# A nanobody against methylmalonyl-CoA epimerase

The target was methylmalonyl-CoA epimerase from Bacillota.

Target sequence: MKIDHIGYAVKQIDRALSSFKKLGFQFYHMIEDHDRNIKIIFGEKNNYRIELVCPLDKTKKSPVDAYLSKIGPTPYHICYQSANLEVDIENLKKQGFRVIIDPERAVAFNGKRVVFMMNIGFGLMEIVET

Starting nanobody sequence: EVQLLESGGGEVQPGGSLRLSCAASGFTVSDYSMSWYRQAPGKQREWVSIISRSGRKAYAESVKGRFTISRDNAKNTLYLQMSSLRAEDTAVYYCARYVRERVSPFRRKVYEYWGQGTLVTVKP

Computed backbone of the complex, before any changes:
């Protein structure tokens, strides 16, 4: 599986954008994902992509709340590309990985499915179907 | 009770157009991400299009530029406008609603609720 991006949990996307732009990243448009209660923006420098993620509605739970409260802004997952999502999930399960969130289509990835998995050795990972 | 009722299927010539409807009851369509799927005879169900709660749209490559997903919140109805139809578009078309459900502190499942489907036949 090729690496697609690194996910960054951030408190405020506007502040994180300013800082990453100083490092030479260019950013695309903001995406709101109401199903997951997050705002997302992708950035790129050379061949490296990052995904900045913050809560959309701070009065509701989001997937980044625990990271932000315990650590602050931080990278929190690597996302991998999969040509056959079911096969790659089953192979990872045989190696001790666990599914955290079932495969689900995401508008942030043009309707492609994403799945979150966990491994005790390094924590959270994401897989996006290509 | 949650129900999804597809309609608007029928026979059409190649290059023709159809508009499919999915009337929803028991929930509000704008509160969920909604999708269209299709299943040709003897094949697996394939994803066609999605519209998010915020109104963002995405399409499978095979239909991009020919199909348009939309919704009418006043009628609580999802639509699929199909144009430039081809023989390979012949299928039963389904609308679907996605629901996330936390089953433990560390596990969230995703469920799909499906309609009965409406048949689209593109003549050879």
């Amino acid at each position: 599986m090729k690496i697609d991006h690194i996910g960054y949990a951030v408190k405020q996307i506007d502040r994180a954008l300013s800082s990453f732009k100083k490092l030479g990243f260019q950013f695309y448009h903001m995406i709101e994902d109401h199903d997951r209660n997050i705002k997302i923006i992708f950035g790129e420098k050379n061949n490296y992509r990052i995904e900045l993620v913050c809560p959309l509605d701070k009065t509701k739970k989001s997937p980044v709340d625990a990271y932000l409260s315990k650590i602050g802004p931080t990278p929190y997952h690597i996302c991998y590309q999969s040509a056959n999502l079911e096969v790659d999930i089953e192979n990872l399960k045989k190696q001790g990985f666990r599914v955290i969130i079932d495969p689900e289509r995401a508008v942030a990835f043009n309707g492609k499915r994403v799945v979150f998995m966990m491994n005790i050795g390094f924590g959270l990972m994401e897989i996006v179907e290509t | 009770e949650v129900q999804l009722l597809e309609s608007g299927g029928g026979e059409v010539q190649p290059g023709g157009s159809l508009r499919l409807s999915c009337a929803a009851s028991g929930f509000t369509v704008s509160d969920y991400s909604m999708s269209w799927y299709r299943q040709a005879p003897g094949k697996q169900r394939e994803w066609v299009s999605i519209i998010s709660r915020s109104g963002r749209k995405a399409y499978a490559e095979s239909v991009k530029g020919r199909f348009t997903i939309s919704r009418d919140n006043a009628k609580n109805t999802l639509y699929l406008q199909m144009s430039s139809l081809r023989a390979e578009d012949t299928a039963v078309y389904y609308c679907a609603r996605y629901v996330r459900e936390r089953v433990s502190p560390f596990r969230r499942k995703v469920y799909e609720y499906w309609g009965q489907g409406t048949l689209v036949t593109v003549k050879p």

All structures and binding outcomes described here were computational predictions, and none was measured.

## CDR3 and CDR1 at target D35, D102 and E104

K109N replaced a lysine in the binder's CDR3 that only grazed target D102 (numbering is sequential along each chain, not by an antibody scheme). The binder with K109N was predicted to underperform its parent, the starting design. It could not be placed on the target with confidence, so its contacts were unknown. Because opposite charges attract without close contact, the lysine may have offered the aspartate something that a neutral amide could not.

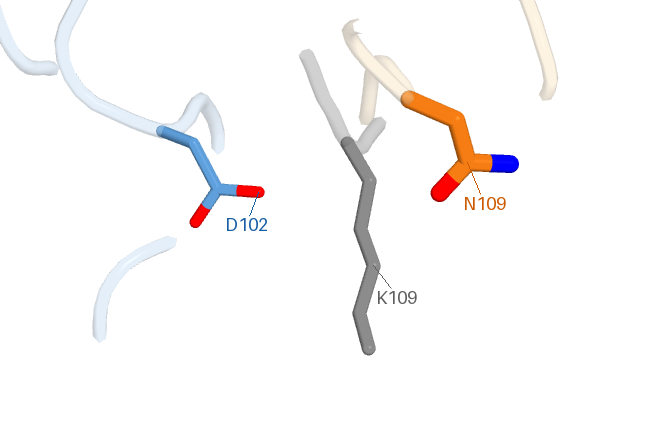
K109N beside target D102, with the old side chain in gray, the new one in orange and the target residue in blue. Throughout, dashed lines are the polar contacts of just the one model drawn; the discussion ignores those that don't recur across predictions.

R100D reversed a charge in CDR3. Binder R100 had formed a salt bridge with target E104, hydrogen-bonded to the backbone of target D35, and rested against both E104 and the target's like-charged R36. Predicted binding deteriorated relative to the parent. No reliable pose emerged, but an aspartate would forfeit the salt bridge and bring negative charge toward D35 and E104, which probably outweighed any attraction to R36.

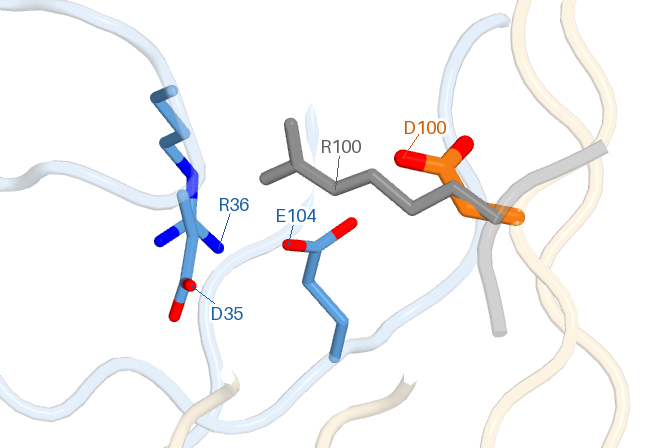
R100D with target D35, R36 and E104.

R100W/R108Y exchanged the same arginine together with binder R108, which lay against target I101 and made backbone-to-backbone hydrogen bonds with target I100 and D102. Swapping in the two aromatic residues was expected to leave the nanobody a weaker binder. Its position on the target was uncertain. Loss of the salt bridge to E104 was a plausible cause, although the effects of the two substitutions could not be separated.

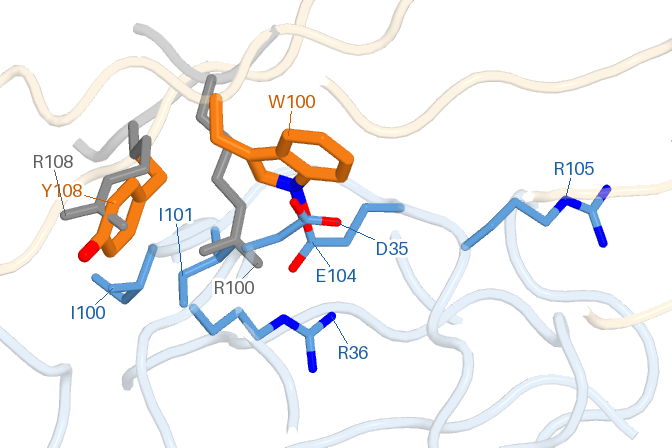
R100W/R108Y with target D35, R36, I100, I101, E104 and R105.

In CDR1, S33G removed a serine side chain that hydrogen-bonded to target D35. When S33G was modeled, the complex was destabilized. The variant gave no dependable geometry, but glycine has no hydroxyl to offer the carboxylate and may also have loosened the loop.

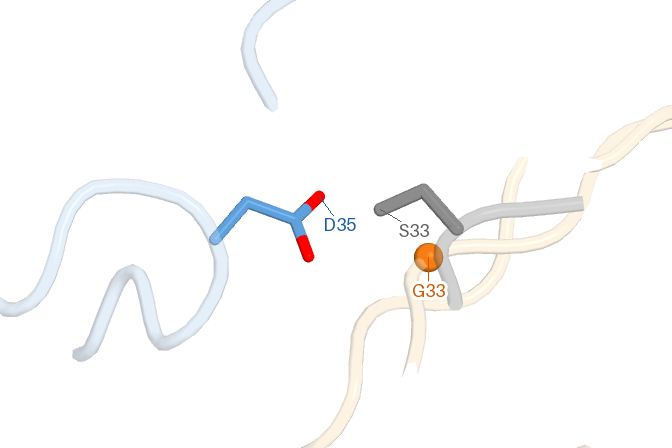
S33G beside target D35.

V110K altered a CDR3 valine that sat against target D102 and E104 and hydrogen-bonded to D102 through its backbone. Here the substitution lowered predicted binding, and the new contacts could not be assigned. Although both target residues were acidic, the site may have needed the close fit of a compact, β-branched side chain more than an added positive charge.

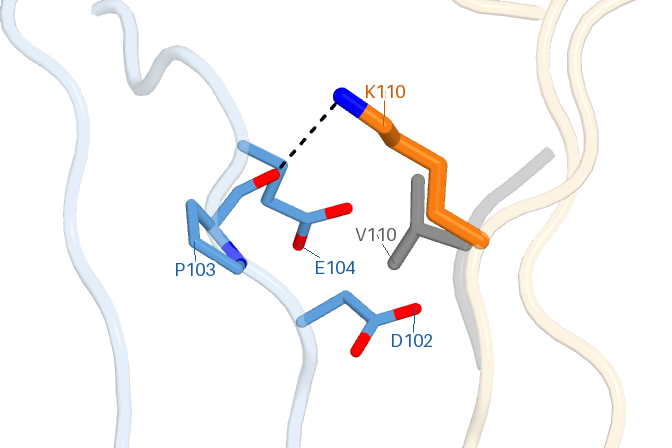
V110K with target D102, P103 and E104.

## CDR2, CDR3 and the margins of the interface

A58H/R100N changed a CDR2 alanine that touched target N110, along with the CDR3 arginine that bridged to target E104. The binder with this pair was predicted to underperform the parent, and no binding mode was established for it. As in the other variants lacking R100, the lost charge pair may have been responsible, but crowding by the histidine could not be excluded.

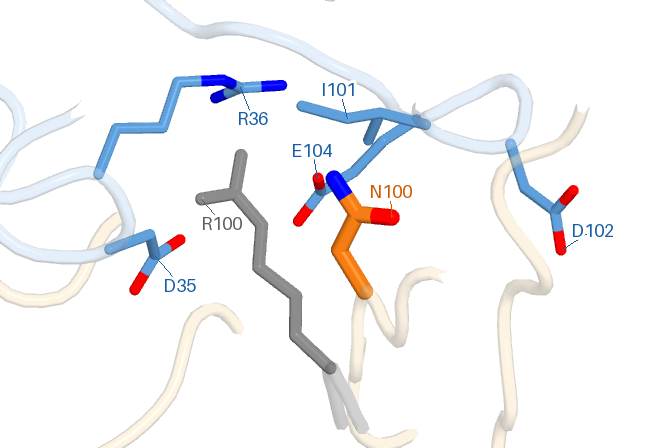
R100N, with the variant laid onto the parent's pose, among target D35, R36, I101, D102 and E104.

S54N lengthened a CDR2 residue that made only glancing contact with target E32 and H34. Computed binding held steady against the parent, and the substitution was not retained. N54 hydrogen-bonded to the backbone of E32 and settled against H34. These contacts may have done little more than repay the cost of taking the amide out of water.

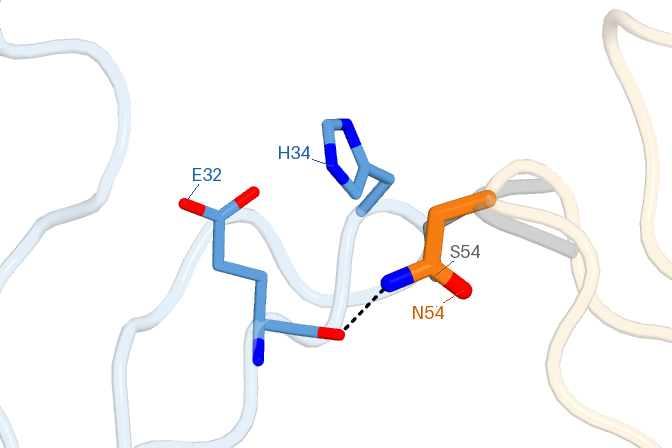
S54N with target E32 and H34.

K109L put a hydrophobic side chain in place of the binder lysine at the edge of target D102. Swapping in leucine was predicted to give a weaker binder than the parent, which was still the starting design. The pose was unresolved. Since a polar and a nonpolar replacement had both fared worse, the missing positive charge was the simplest shared explanation.

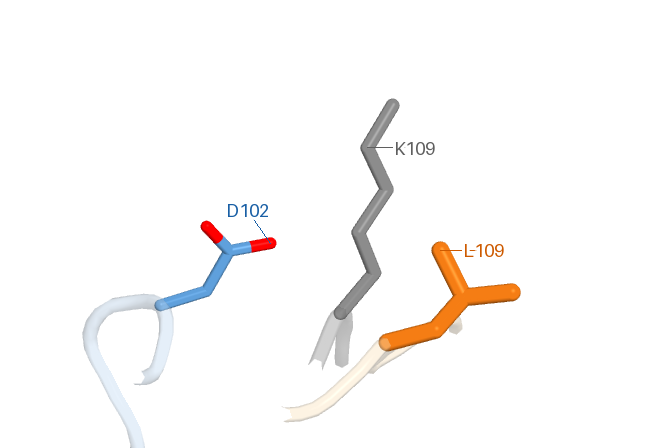
K109L, with the variant laid onto the parent's pose, beside target D102.

## Around target residues 32–35 and 102–105

Y98K replaced a CDR3 tyrosine that merely brushed target R105. When Y98K was modeled, the complex was greatly stabilized, and this variant became the parent. K98 lay against target D35, formed salt bridges with both D35 and target E104, and hydrogen-bonded to the backbone of R105. Binder R100 also shifted its packing from E104 to D35. The large gain probably arose because a flexible, positively charged side chain could engage acids from two separate segments of the target, which the tyrosine had not done.

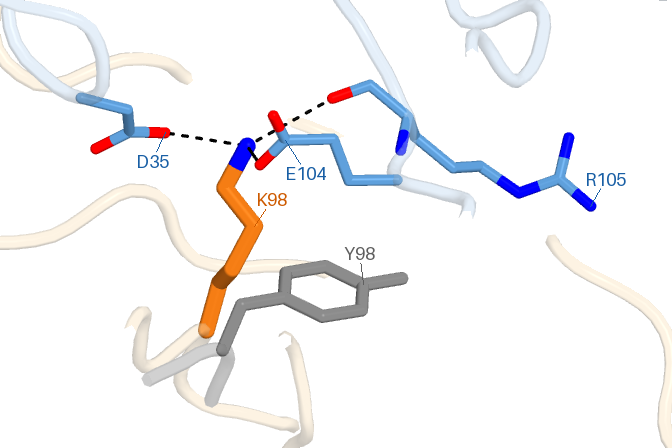
Y98K with target D35, E104 and R105.

On this new parent, S54G removed the CDR2 side chain that skimmed target E32 and H34. Here the substitution kept predicted binding steady, and the parent was left unchanged. G54 remained in faint contact with H34. Elsewhere, binder K98 lost its hydrogen bond to the backbone of target R105, and binder R100 lost its hydrogen bond and packing with target D35. Neither those contacts nor the serine therefore appeared to be essential.

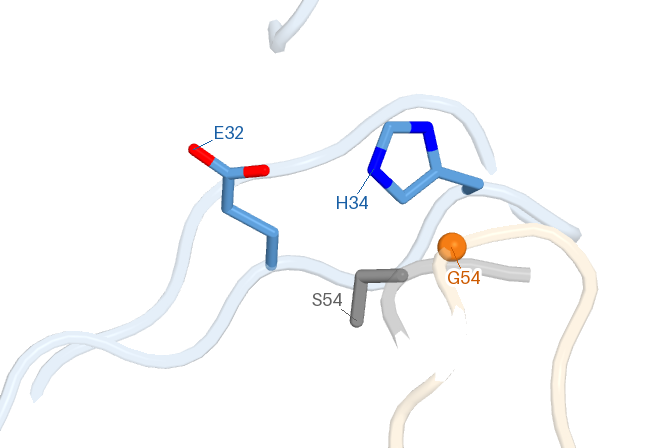
S54G with target E32 and H34.

K109R exchanged the binder lysine bordering target D102 for arginine. The binder with K109R was predicted to outbind the parent, and the substitution was carried forward alongside Y98K. R109 still made only marginal contact with D102, so the contacts did not explain the gain. Together with K109N and K109L, the result suggested a preference for positive charge here, perhaps best met by the broad guanidinium group.

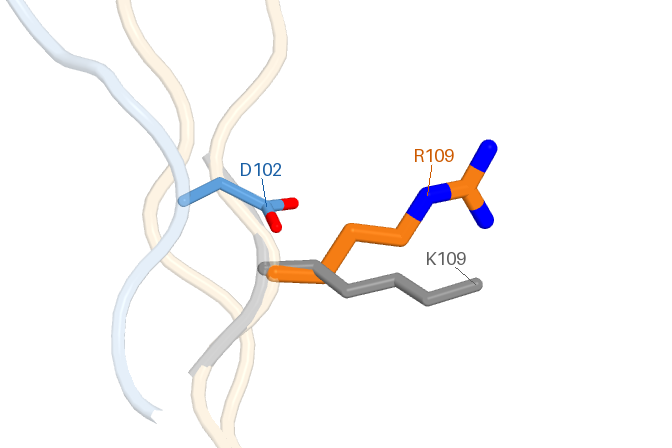
K109R beside target D102.

S33R placed a long, basic side chain where the CDR1 serine hydrogen-bonded to target D35. Predicted binding deteriorated sharply relative to the parent, and no trustworthy arrangement of the complex was obtained. Arginine was probably too large for the site and may have competed with binder K98 for D35. Read with S33G, this pointed to a need for a small hydrogen-bond donor.

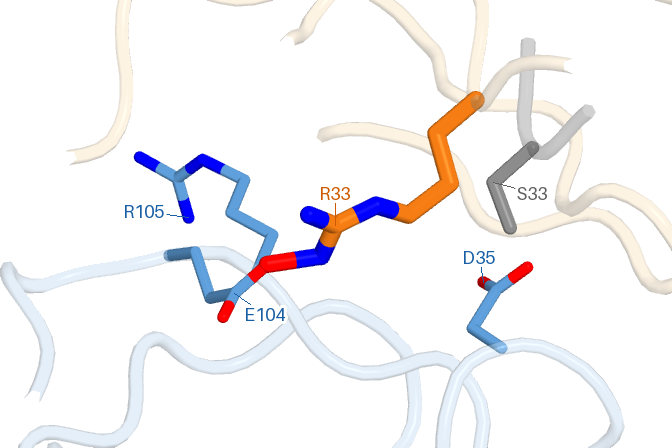
S33R with target D35, E104 and R105.

K98R altered the binder lysine that formed salt bridges with target D35 and E104 and, in this parent, hydrogen-bonded to the backbone of target R105. Swapping in arginine was expected to leave the nanobody a weaker binder. R98 kept the bridge to D35 and the bond to R105, but it rested against E104 without forming a salt bridge. The compact ammonium group of lysine seemed better shaped to serve both carboxylates at once.

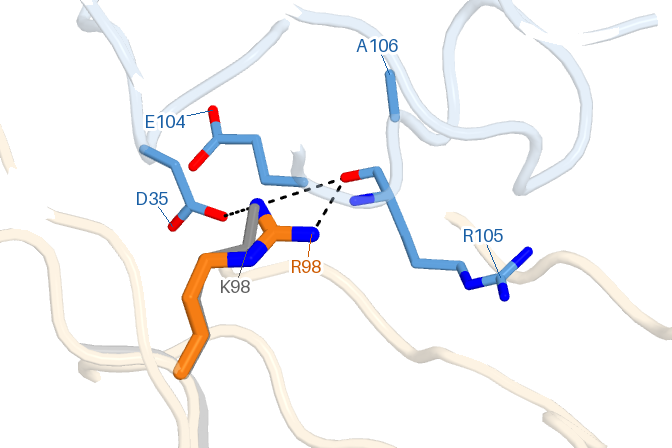
K98R with target D35, E104, R105 and A106.

V110Y introduced an aromatic ring at the binder valine lying against target D102 and E104. When V110Y was modeled, the complex was severely destabilized. The binder's placement was too uncertain to interpret. Lysine and tyrosine differ in chemistry but both reach much farther than valine, so limited room was the likeliest reason that neither was tolerated.

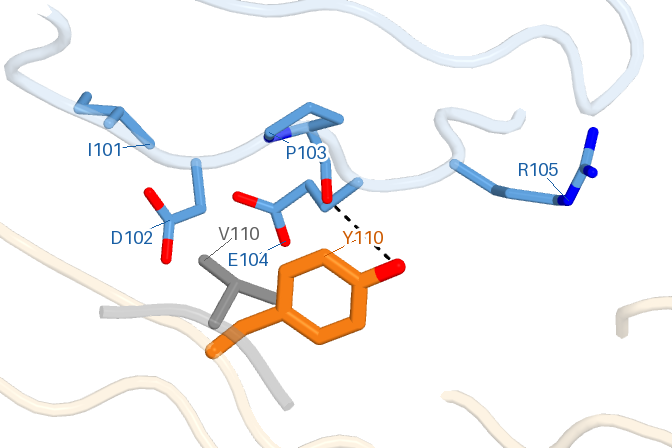
V110Y with target I101, D102, P103, E104 and R105.

## CDR2 at target I31 and V107

S54G/R56G removed two CDR2 side chains. Binder S54 lightly touched target E32 and H34, whereas binder R56 hydrogen-bonded to the backbone of target M30 and lay across target I31 and V107. Here the pair raised predicted binding, and both substitutions joined Y98K/K109R in the parent. G54 only grazed H34, G56 scarcely reached V107, and binder S52 lost its packing against V107, so the contacts did not account for the improvement. S54G alone had been neutral on an earlier parent, which pointed to R56G or to the combination. The glycines may have let the loop adopt a less strained turn.

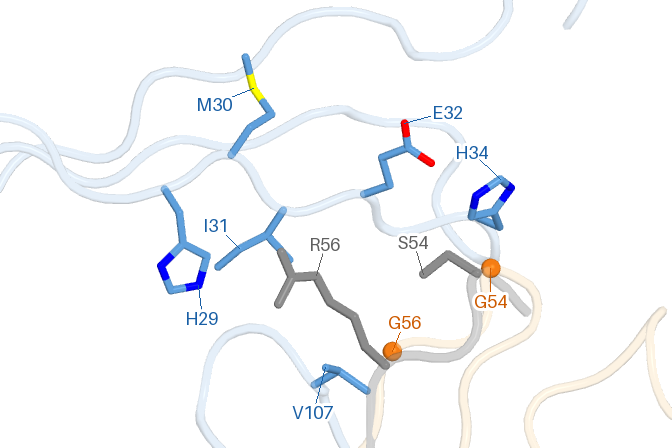
S54G/R56G with target H29, M30, I31, E32, H34 and V107.

## CDR3 along the target strand V99–I101

F106W enlarged a CDR3 aromatic residue that had minimal contact with target I100. The binder with F106W was predicted to match the parent, and the substitution was not kept. W106 touched I100 just as lightly, suggesting that the larger ring found no further surface to cover.

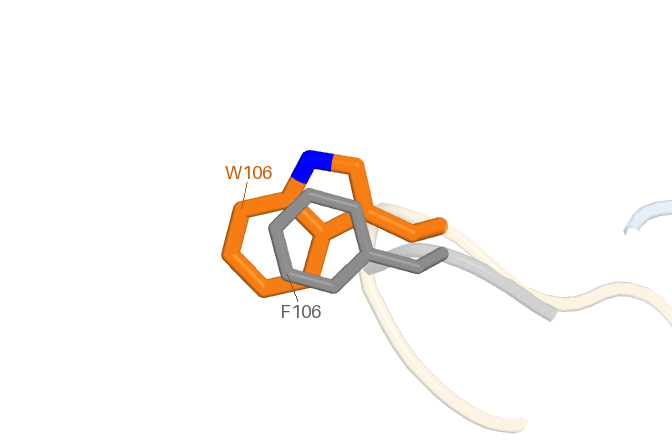
F106W, with no target residue close enough to be drawn.

R108I replaced the binder arginine that rested on target I101 and paired through its backbone with target I100 and D102. Computed binding improved over the parent, and the substitution was retained. I108 preserved both the backbone hydrogen bonds and the contact with I101, so no new interaction explained the gain. A hydrophobic, β-branched residue may have suited the neighboring isoleucine and the extended backbone better than arginine did. The earlier R108Y did not test this idea, because it had been accompanied by R100W.

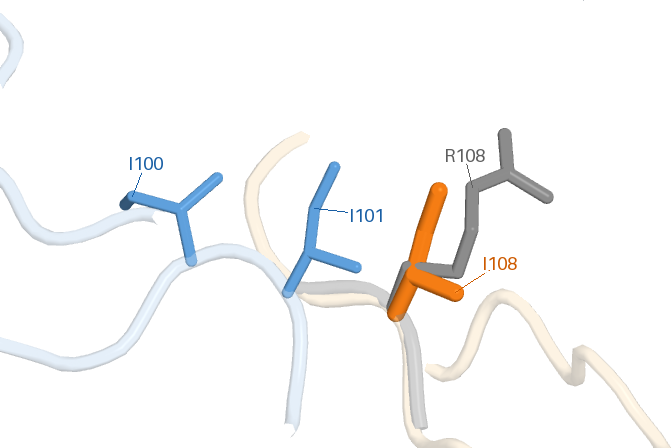
R108I with target I100 and I101.

## What the target wants from a binder

The best design of the series carried S54G/R56G/Y98K/R108I/K109R. It was predicted to bind far better than the starting design, and its interface was modeled with confidence.

Final nanobody sequence: EVQLLESGGGEVQPGGSLRLSCAASGFTVSDYSMSWYRQAPGKQREWVSIISRGGGKAYAESVKGRFTISRDNAKNTLYLQMSSLRAEDTAVYYCARKVRERVSPFRIRVYEYWGQGTLVTVKP

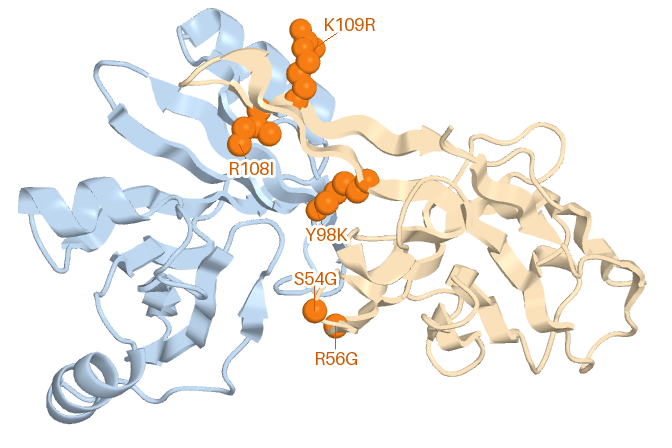
The whole final complex, with the target in pale blue, the binder in pale orange and the side chains that differ from the start as orange spheres.

The predictions favored precisely placed positive charge against the target's acidic residues. Binder position 98 was best served by a lysine bridging target D35 and E104, supported by binder R100 at E104 and the small hydroxyl side chain of binder S33 at D35. Near target D102, arginine was preferred at binder position 109, while binder R107, which was never varied, supplied a salt bridge.

They also favored backbone pairing along target I100–D102, with β-branched hydrophobic residues at binder positions 108 and 110. Binder W47 on target R105 and G111, binder A58 on target N110, and binder S52, back against target V107 in the final model, completed the packing, although none was tested alone. Binder positions 54 and 106 tolerated the changes tried, and glycines at 54 and 56 together were beneficial.

The changes to avoid, according to the predictions, were loss of positive charge at binder position 100 or 109, a long or bulky residue at 110, and removal of the side chain or addition of bulk at 33. Positive charge alone was not enough: lysine at 110, arginine at 33 and even arginine in place of lysine at 98 all lowered predicted binding despite the acids nearby.